The starting design is a 67-residue minibinder whose three helices sit against a mostly loop-built surface of a Rieske domain-containing protein from Gemmatimonadota. All structures and binding effects here come from computed models of the complex, not from measurement.

Target sequence: MSGGTREGEEREPGHAFETVAAVADLAEGSLLGVRTSAGEEICLFNFRGRVGAVHNVCTHAEFPLSDGTLLKDGTIECVWHGAQYSCLTGEVRRGPAIEPVAVYDVRVEDEKVKVRRRMP

Starting binder sequence: QPDPFAVLEVLKPTKEENAEFDRWYAKQRERFQRENPGPSKAQIRKFRDEAYRAYVEELIRRRRAQQ

Computed backbone of the complex, before any changes:
């Protein structure tokens, strides 16, 4: 045990992990669009068994990244404008986008994918 | 055919050129979506690449006119 939960951590906004999907819904090499209870749009990815998450809004024209493609080198490509981002860092790899996408903390527990905002 | 995004990296369009293209492209996307409801990713990629190739051709034409 070490006992109960960390009550303060789970009750504070932005620090608690939230379940957004089942692991079974996220095949290797795929992207999955989900939303948090606060309405934040998340693009989940499974890159060679590594489950992660980025903000699901292309920074060029605001189309969902989850409608795009996860390339074999870990690049997420937006379908409409071809902007490319690293799934691991959110940094732009190819324009027309200029701004990176936010990266989220991910935890897999009991076959569930949980996310929270990454703290600076 | 060369990847139009690679050519654009060489041509380095200005912010204003990109904004002009984006407005035109938005109209083309709207027409494409009306004519192709529920398009596949492959259909969208083909449409996108054709539109960006047209942009490359226009930029080349403009660069030549400035000589």

Near the binder's N terminus, Asp3 forms a salt bridge with target Arg94, and Phe5 rests on target His81 and Arg94. From helix 2, Asp22 hydrogen-bonds to target His60, while Tyr25, Arg29, Phe32 and Gln33 gather around target Trp80. Helix 3 meets the same tryptophan with Ile44, Phe47 and Arg48. Binder Arg45 and Arg48 pair with target Glu77, and binder Lys41 reaches target Asp67 and Gly68.

Following K12G+Q28E+Q33L, the first candidate is predicted to bind more weakly than the start. Binder Lys12, in a loop, and Gln28, in helix 2, have no lasting target contacts to lose, while Gln33 lies against target Trp80. The candidate cannot be placed reliably on the target, and no single swap can be blamed. The start remains the running best.

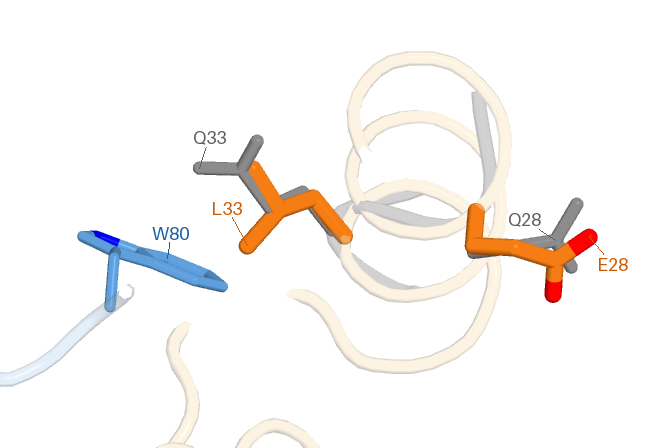
Q33L and Q28E laid onto the earlier pose with target Trp80, showing old side chains in gray, new ones in orange and target residues in blue. Dashes in these pictures mark polar contacts in a single prediction; the text counts only contacts that most of the models share.

In models of the complex, the Y25F+Q33L+E57A candidate binds more favorably than the running best. Without its hydroxyl, binder residue 25 gives up a hydrogen bond to the backbone of target Trp80, and the ring lies against Trp80 and His81. Leu33 keeps the contact that glutamine makes with Trp80, position 57 stays off the interface, and binder Asp3 loses its salt bridge. A more nonpolar surround may suit the tryptophan, though the credit cannot be divided. All three swaps carry forward.

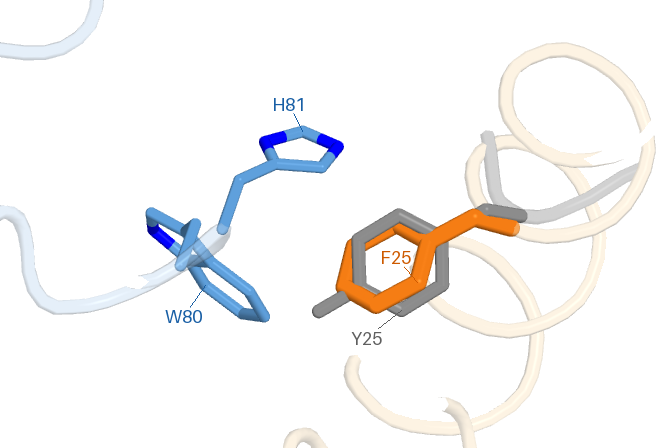
Y25F beside target Trp80 and His81.

Adding F47V to the binder is expected to make binding weaker. Phe47 in helix 3 presses against target Trp80, which the shorter valine only grazes. Both side chains are hydrophobic, so reach and surface area probably make the difference. A new contact between binder Phe5 and target Gly82 does not compensate, and Phe47 stays.

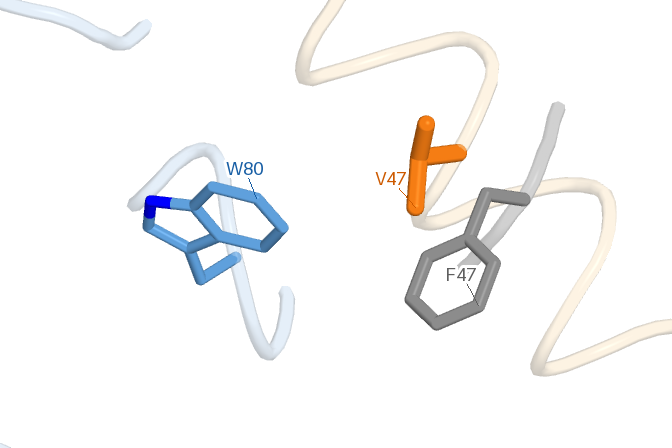
F47V beside target Trp80.

The predicted effect of I44W is to weaken binding greatly. Binder Ile44, in helix 3, fits against target Val79 and Trp80, and with tryptophan there no dependable binding arrangement emerges. The indole is likely too bulky for the space. The swap is dropped.

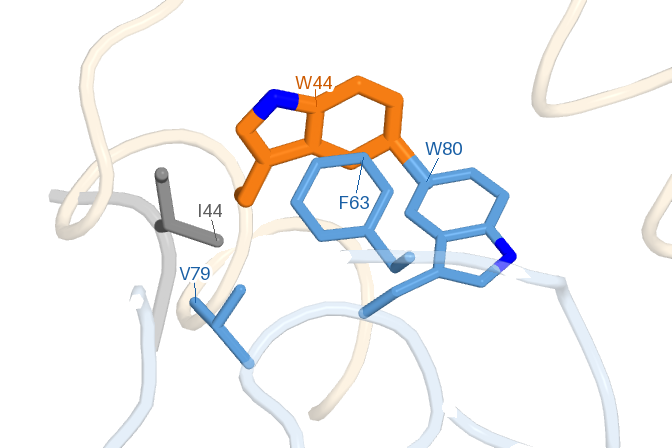
I44W with target Phe63, Val79 and Trp80.

Following R48E, the binder is predicted to bind far more weakly. In the running best, Arg48 extends from helix 3 to form a salt bridge with target Glu77, hydrogen-bond to the backbone of Cys78 and Val79, and lie along Trp80, His81 and Gly82. Glutamate cannot donate those hydrogen bonds and presumably repels Glu77. Although the swap removes a positive charge near target Arg94, the candidate finds no convincing placement and is set aside.

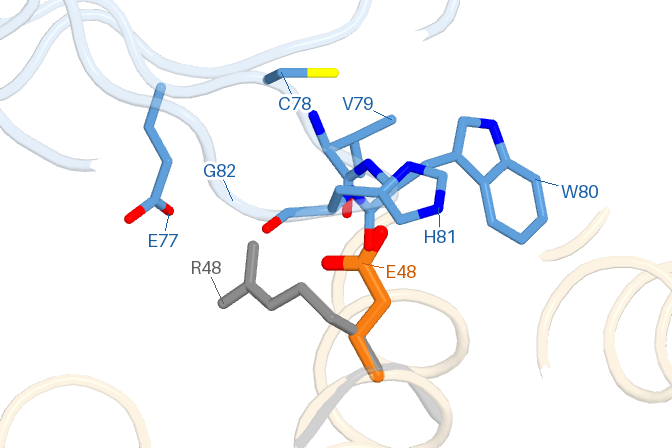
R48E laid onto the earlier pose, with target residues Glu77 through Gly82.

In the modelled complex, the R48S candidate binds much less favorably than the running best. Its position on the target is uncertain. Serine brings no negative charge toward target Glu77, so repulsion alone cannot explain the sensitivity of this site. Losing arginine's length, charge and hydrogen bonds appears to be enough, and Arg48 is kept.

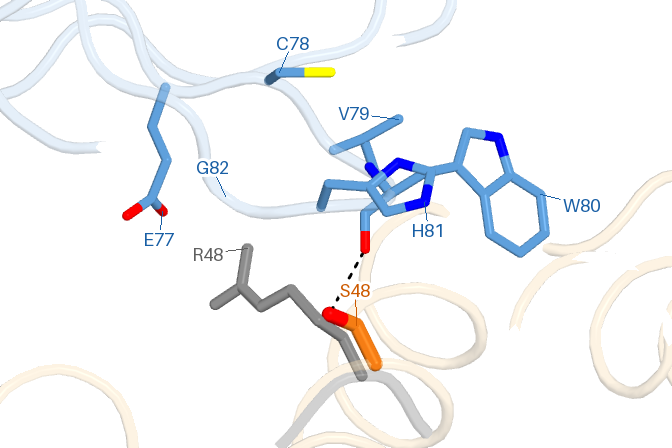
R48S with target residues Glu77 through Gly82.

Adding I44V is expected to loosen binding. Valine touches target Val79 and Trp80 just as isoleucine does, so the contact partners do not explain the loss. Being one carbon smaller, it may fill the space less well. Together with the tryptophan result, this suggests a narrow size preference, and the binder keeps Ile44.

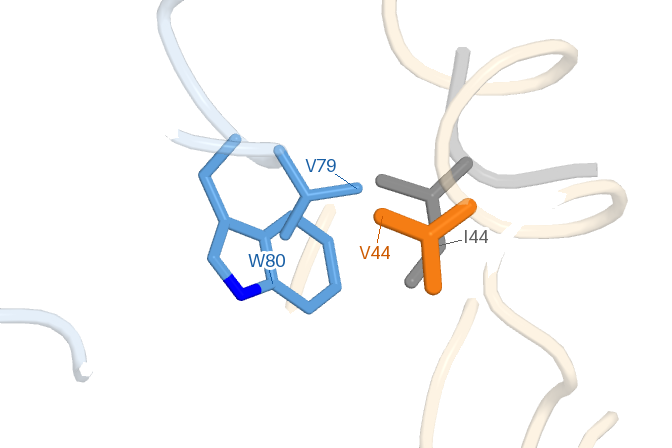
I44V against target Val79 and Trp80.

What F5E+R29F+L33Y does to computed binding is weaken it sharply. Before the swaps, binder Phe5 leans on target Arg94, Arg29 on target Phe63 and Trp80, and Leu33 on Trp80. Afterward the complex is too uncertain to read. The new aromatic rings might crowd the tryptophan, or glutamate might be a poor substitute for the ring at position 5, but these effects cannot be separated. None of the swaps is kept.

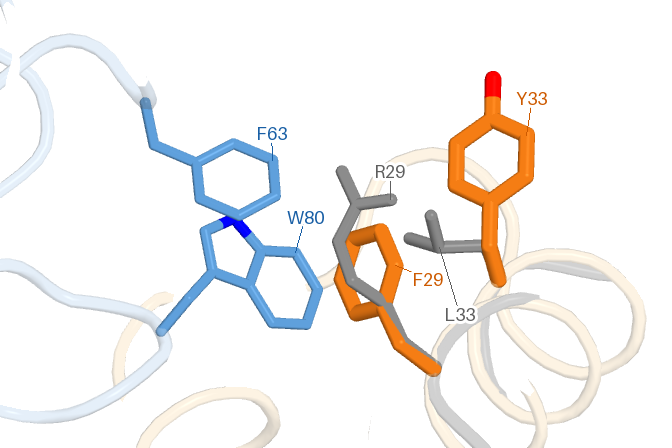
R29F and L33Y laid onto the earlier pose, with target Phe63 and Trp80.

Following F25N, modelled binding is weaker. The ring of binder Phe25 covers target Trp80 and His81, whereas the small, polar asparagine only brushes His81. Elsewhere, binder Arg29 gains a hydrogen bond to His81 and Phe5 reaches target Gly82, but the lost aromatic packing seems to matter more. Phe25 stays.

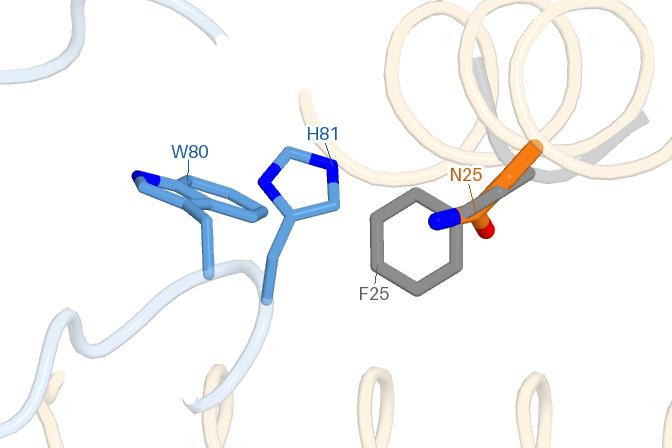
F25N beside target Trp80 and His81.

Modelled with the target, the Y52I candidate binds far less favorably than the running best. Tyr52, in binder helix 3, rests against target His81, while isoleucine makes no persistent contact with the target. A short, branched side chain probably cannot span the gap. Binder Phe5 again picks up target Gly82 without rescuing the candidate, and Tyr52 is retained.

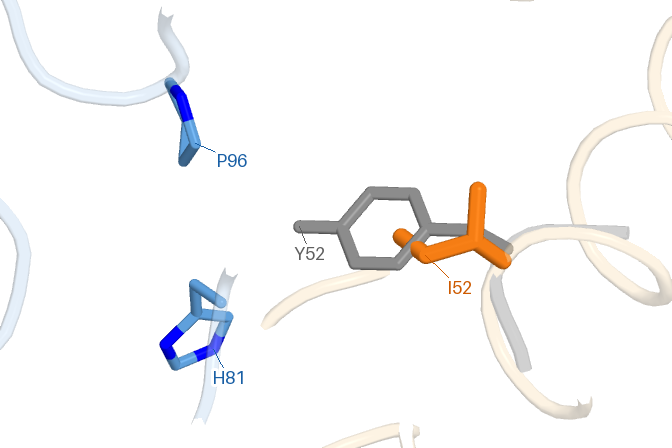
Y52I with target His81 and Pro96.

Adding R29H+F32H+R45H is predicted to make binding much weaker. In the running best, binder Arg29 lies on target Phe63 and Trp80, Phe32 adjoins Trp80, and Arg45 pairs with target Glu77. Histidine is shorter than arginine, mostly uncharged, and more polar than phenylalanine, so any of these interactions could suffer. No trustworthy arrangement emerges to show which, and the running best is unchanged.

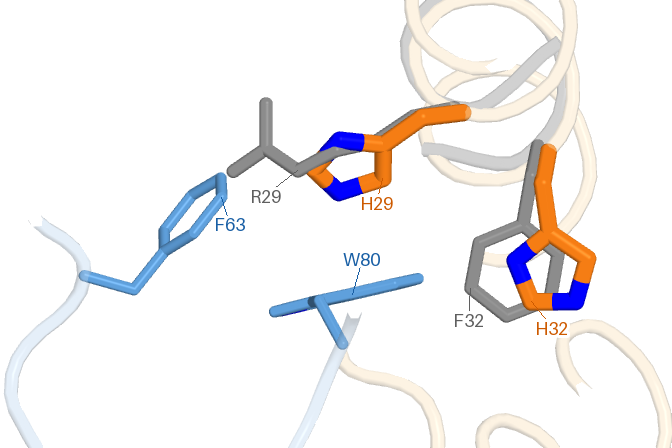
R29H and F32H with target Phe63 and Trp80.

What F5H does to predicted binding is strengthen it. In binder helix 1, histidine keeps the contact that phenylalanine makes with target Arg94 and adds a hydrogen bond to the backbone of target His81. The salt bridge from binder Asp3 to Arg94 also returns. A flat ring with a polar edge seems well suited to a spot that offers both an arginine to lie against and an available backbone group. His5 carries forward.

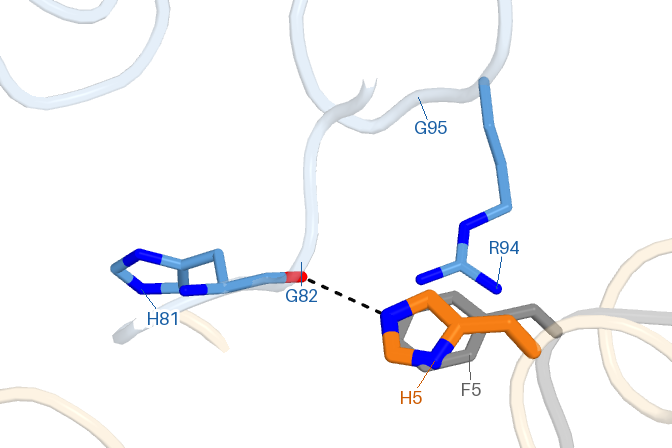
F5H among target His81, Gly82, Arg94 and Gly95.

Following Y52K, the binder is expected to hold the target far more weakly. Lysine still touches target His81 and even hydrogen-bonds to its backbone, and binder Lys41 settles against target Gly68. However, binder His5 loses its own bond to the His81 backbone, and Asp3 loses its salt bridge. Lysine may compete with His5 while replacing the tyrosine ring poorly, a reminder that a new hydrogen bond need not be a net gain. Tyr52 stays.

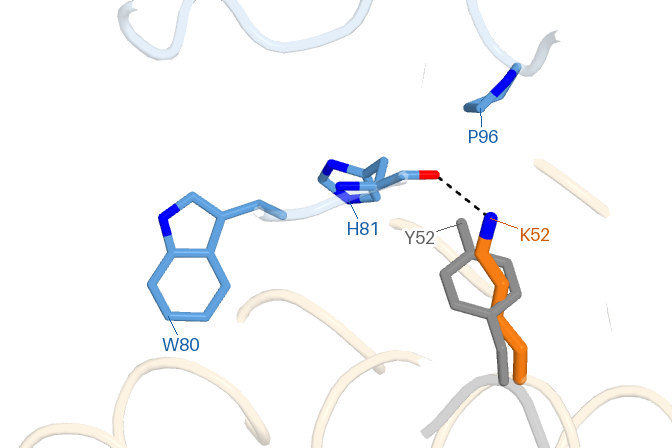
Y52K with target Trp80, His81 and Pro96.

In the computed complex, the H5F+F25Y+K27R candidate binds less favorably than the running best. Binder Phe5 touches target His81, Gly82 and Arg94 but cannot make histidine's hydrogen bond. Tyr25 recovers its bond to the backbone of target Trp80, and position 27 has no regular target contact either way. Binder Arg45 gains a salt bridge with target Glu77, while Arg48 loses its bonds to the backbone of target Cys78 and Val79. The lost hydrogen bonds may outweigh the gains, though no swap is isolated here. The set is dropped.

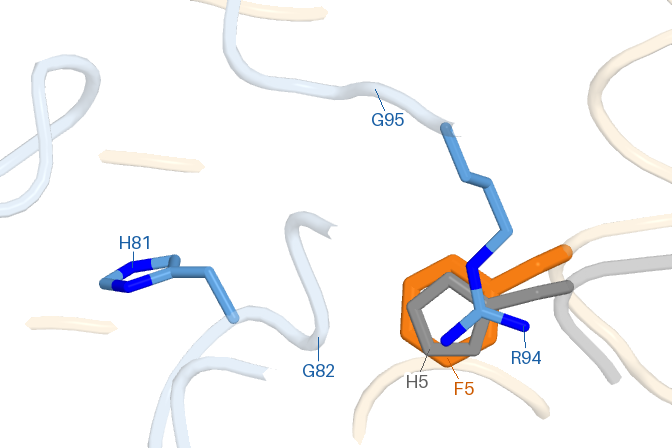
H5F among target His81, Gly82, Arg94 and Gly95.

Adding Y52L should, by prediction, make binding much weaker. Leucine fails to maintain tyrosine's contact with target His81, and added packing between binder Lys41 and target Gly68 does not make up for it. With isoleucine, lysine and leucine all faring poorly, this position appears to need something particular to tyrosine, plausibly its long, flat ring. Tyr52 remains.

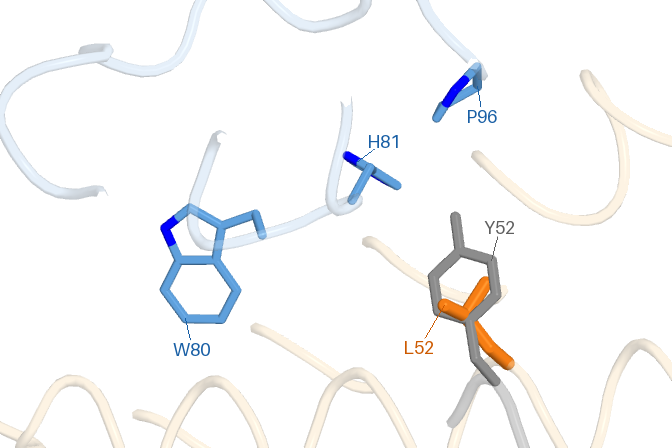
Y52L with target Trp80, His81 and Pro96.

The computed effect of R48L is a large loss of binding. Leucine can mimic part of the nonpolar stem that arginine lays along target Val79 through Gly82, but it offers nothing to Glu77 or to the backbone of Cys78 and Val79. The candidate has no well-defined position on the target, suggesting that hydrophobic contact alone is insufficient here. Arg48 stays.

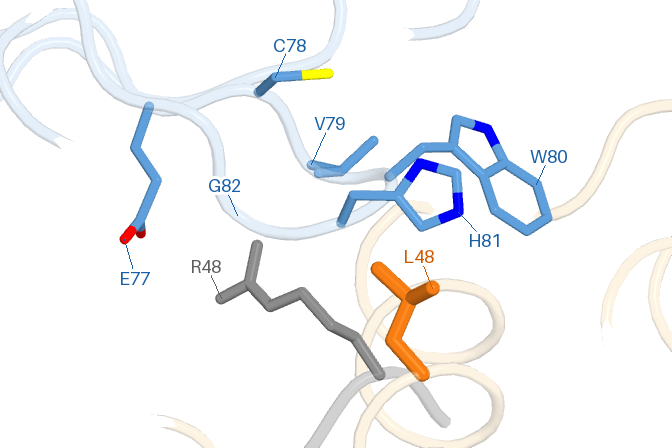
R48L with target residues Glu77 through Gly82.

Following F25I+F47V+R48H, predicted binding is far weaker. The swaps remove the binder rings at 25 and 47 from around target Trp80, along with the arginine that ties into Glu77 and the neighboring backbone, and no reliable complex results. F47V is unfavorable alone, as are the other replacements of Arg48, so several losses may combine. Nothing carries forward from this candidate.

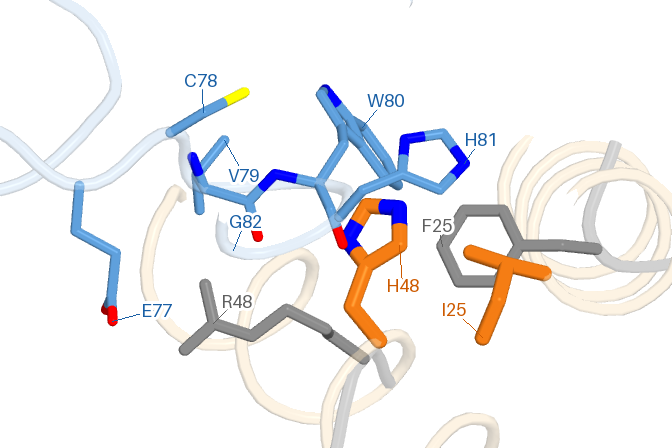
R48H and F25I laid onto the earlier pose, with target residues Glu77 through Gly82.

In models of the complex, the H5Y candidate binds more favorably than the running best. Like histidine, binder Tyr5 hydrogen-bonds to the backbone of target His81 and lies against Arg94, while the salt bridge from binder Asp3 disappears. These contacts do not explain the gain, although the larger ring might fit the site better. Tyr5 is kept.

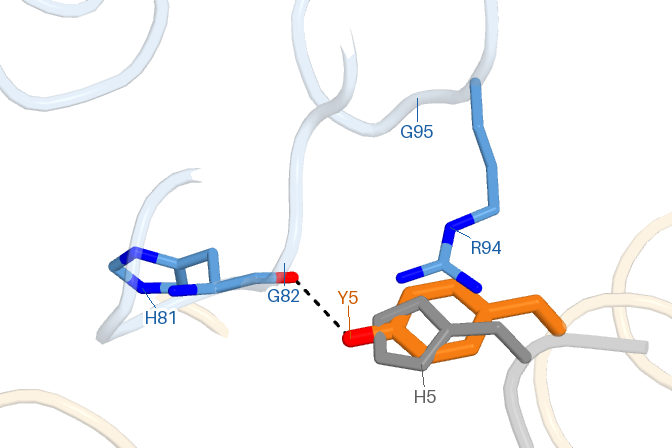
H5Y among target His81, Gly82, Arg94 and Gly95.

This candidate is the best overall. It differs from the start by F5Y+Y25F+Q33L+E57A, is predicted to bind far more favorably, and has a confidently modelled interface.

Final binder sequence: QPDPYAVLEVLKPTKEENAEFDRWFAKQRERFLRENPGPSKAQIRKFRDEAYRAYVAELIRRRRAQQ

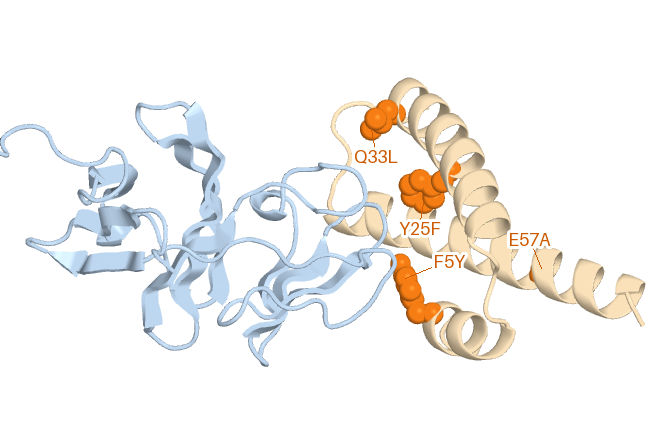
The whole final complex, with the target in pale blue, the binder in pale orange and the side chains that differ from the start as orange spheres.

The predictions favor a binder that wraps target Trp80 and His81 and hydrogen-bonds to the backbone around them. Binder position 48 calls for arginine, which combines a salt bridge to target Glu77 with backbone bonds and packing along the loop. Position 52 favors tyrosine against target His81. Position 5 favors a ring that can both lie on target Arg94 and bond to the His81 backbone, with tyrosine ahead of histidine and histidine ahead of phenylalanine.

Around target Trp80, the models prefer closely fitted nonpolar side chains: phenylalanine at binder positions 25 and 47, and isoleucine at 44. Binder Arg29, Phe32 and Leu33 complete that surround, though they are only ever changed in combination, and the hydrogen bonds from Asp22 and Lys41 go untested. The salt bridges from binder Asp3 and Arg45 seem dispensable, since the best design lacks them. The predictions argue against replacing Arg48, putting an aliphatic or lysine side chain at 52, shrinking the rings at 25 or 47, or making position 44 either bulkier or smaller.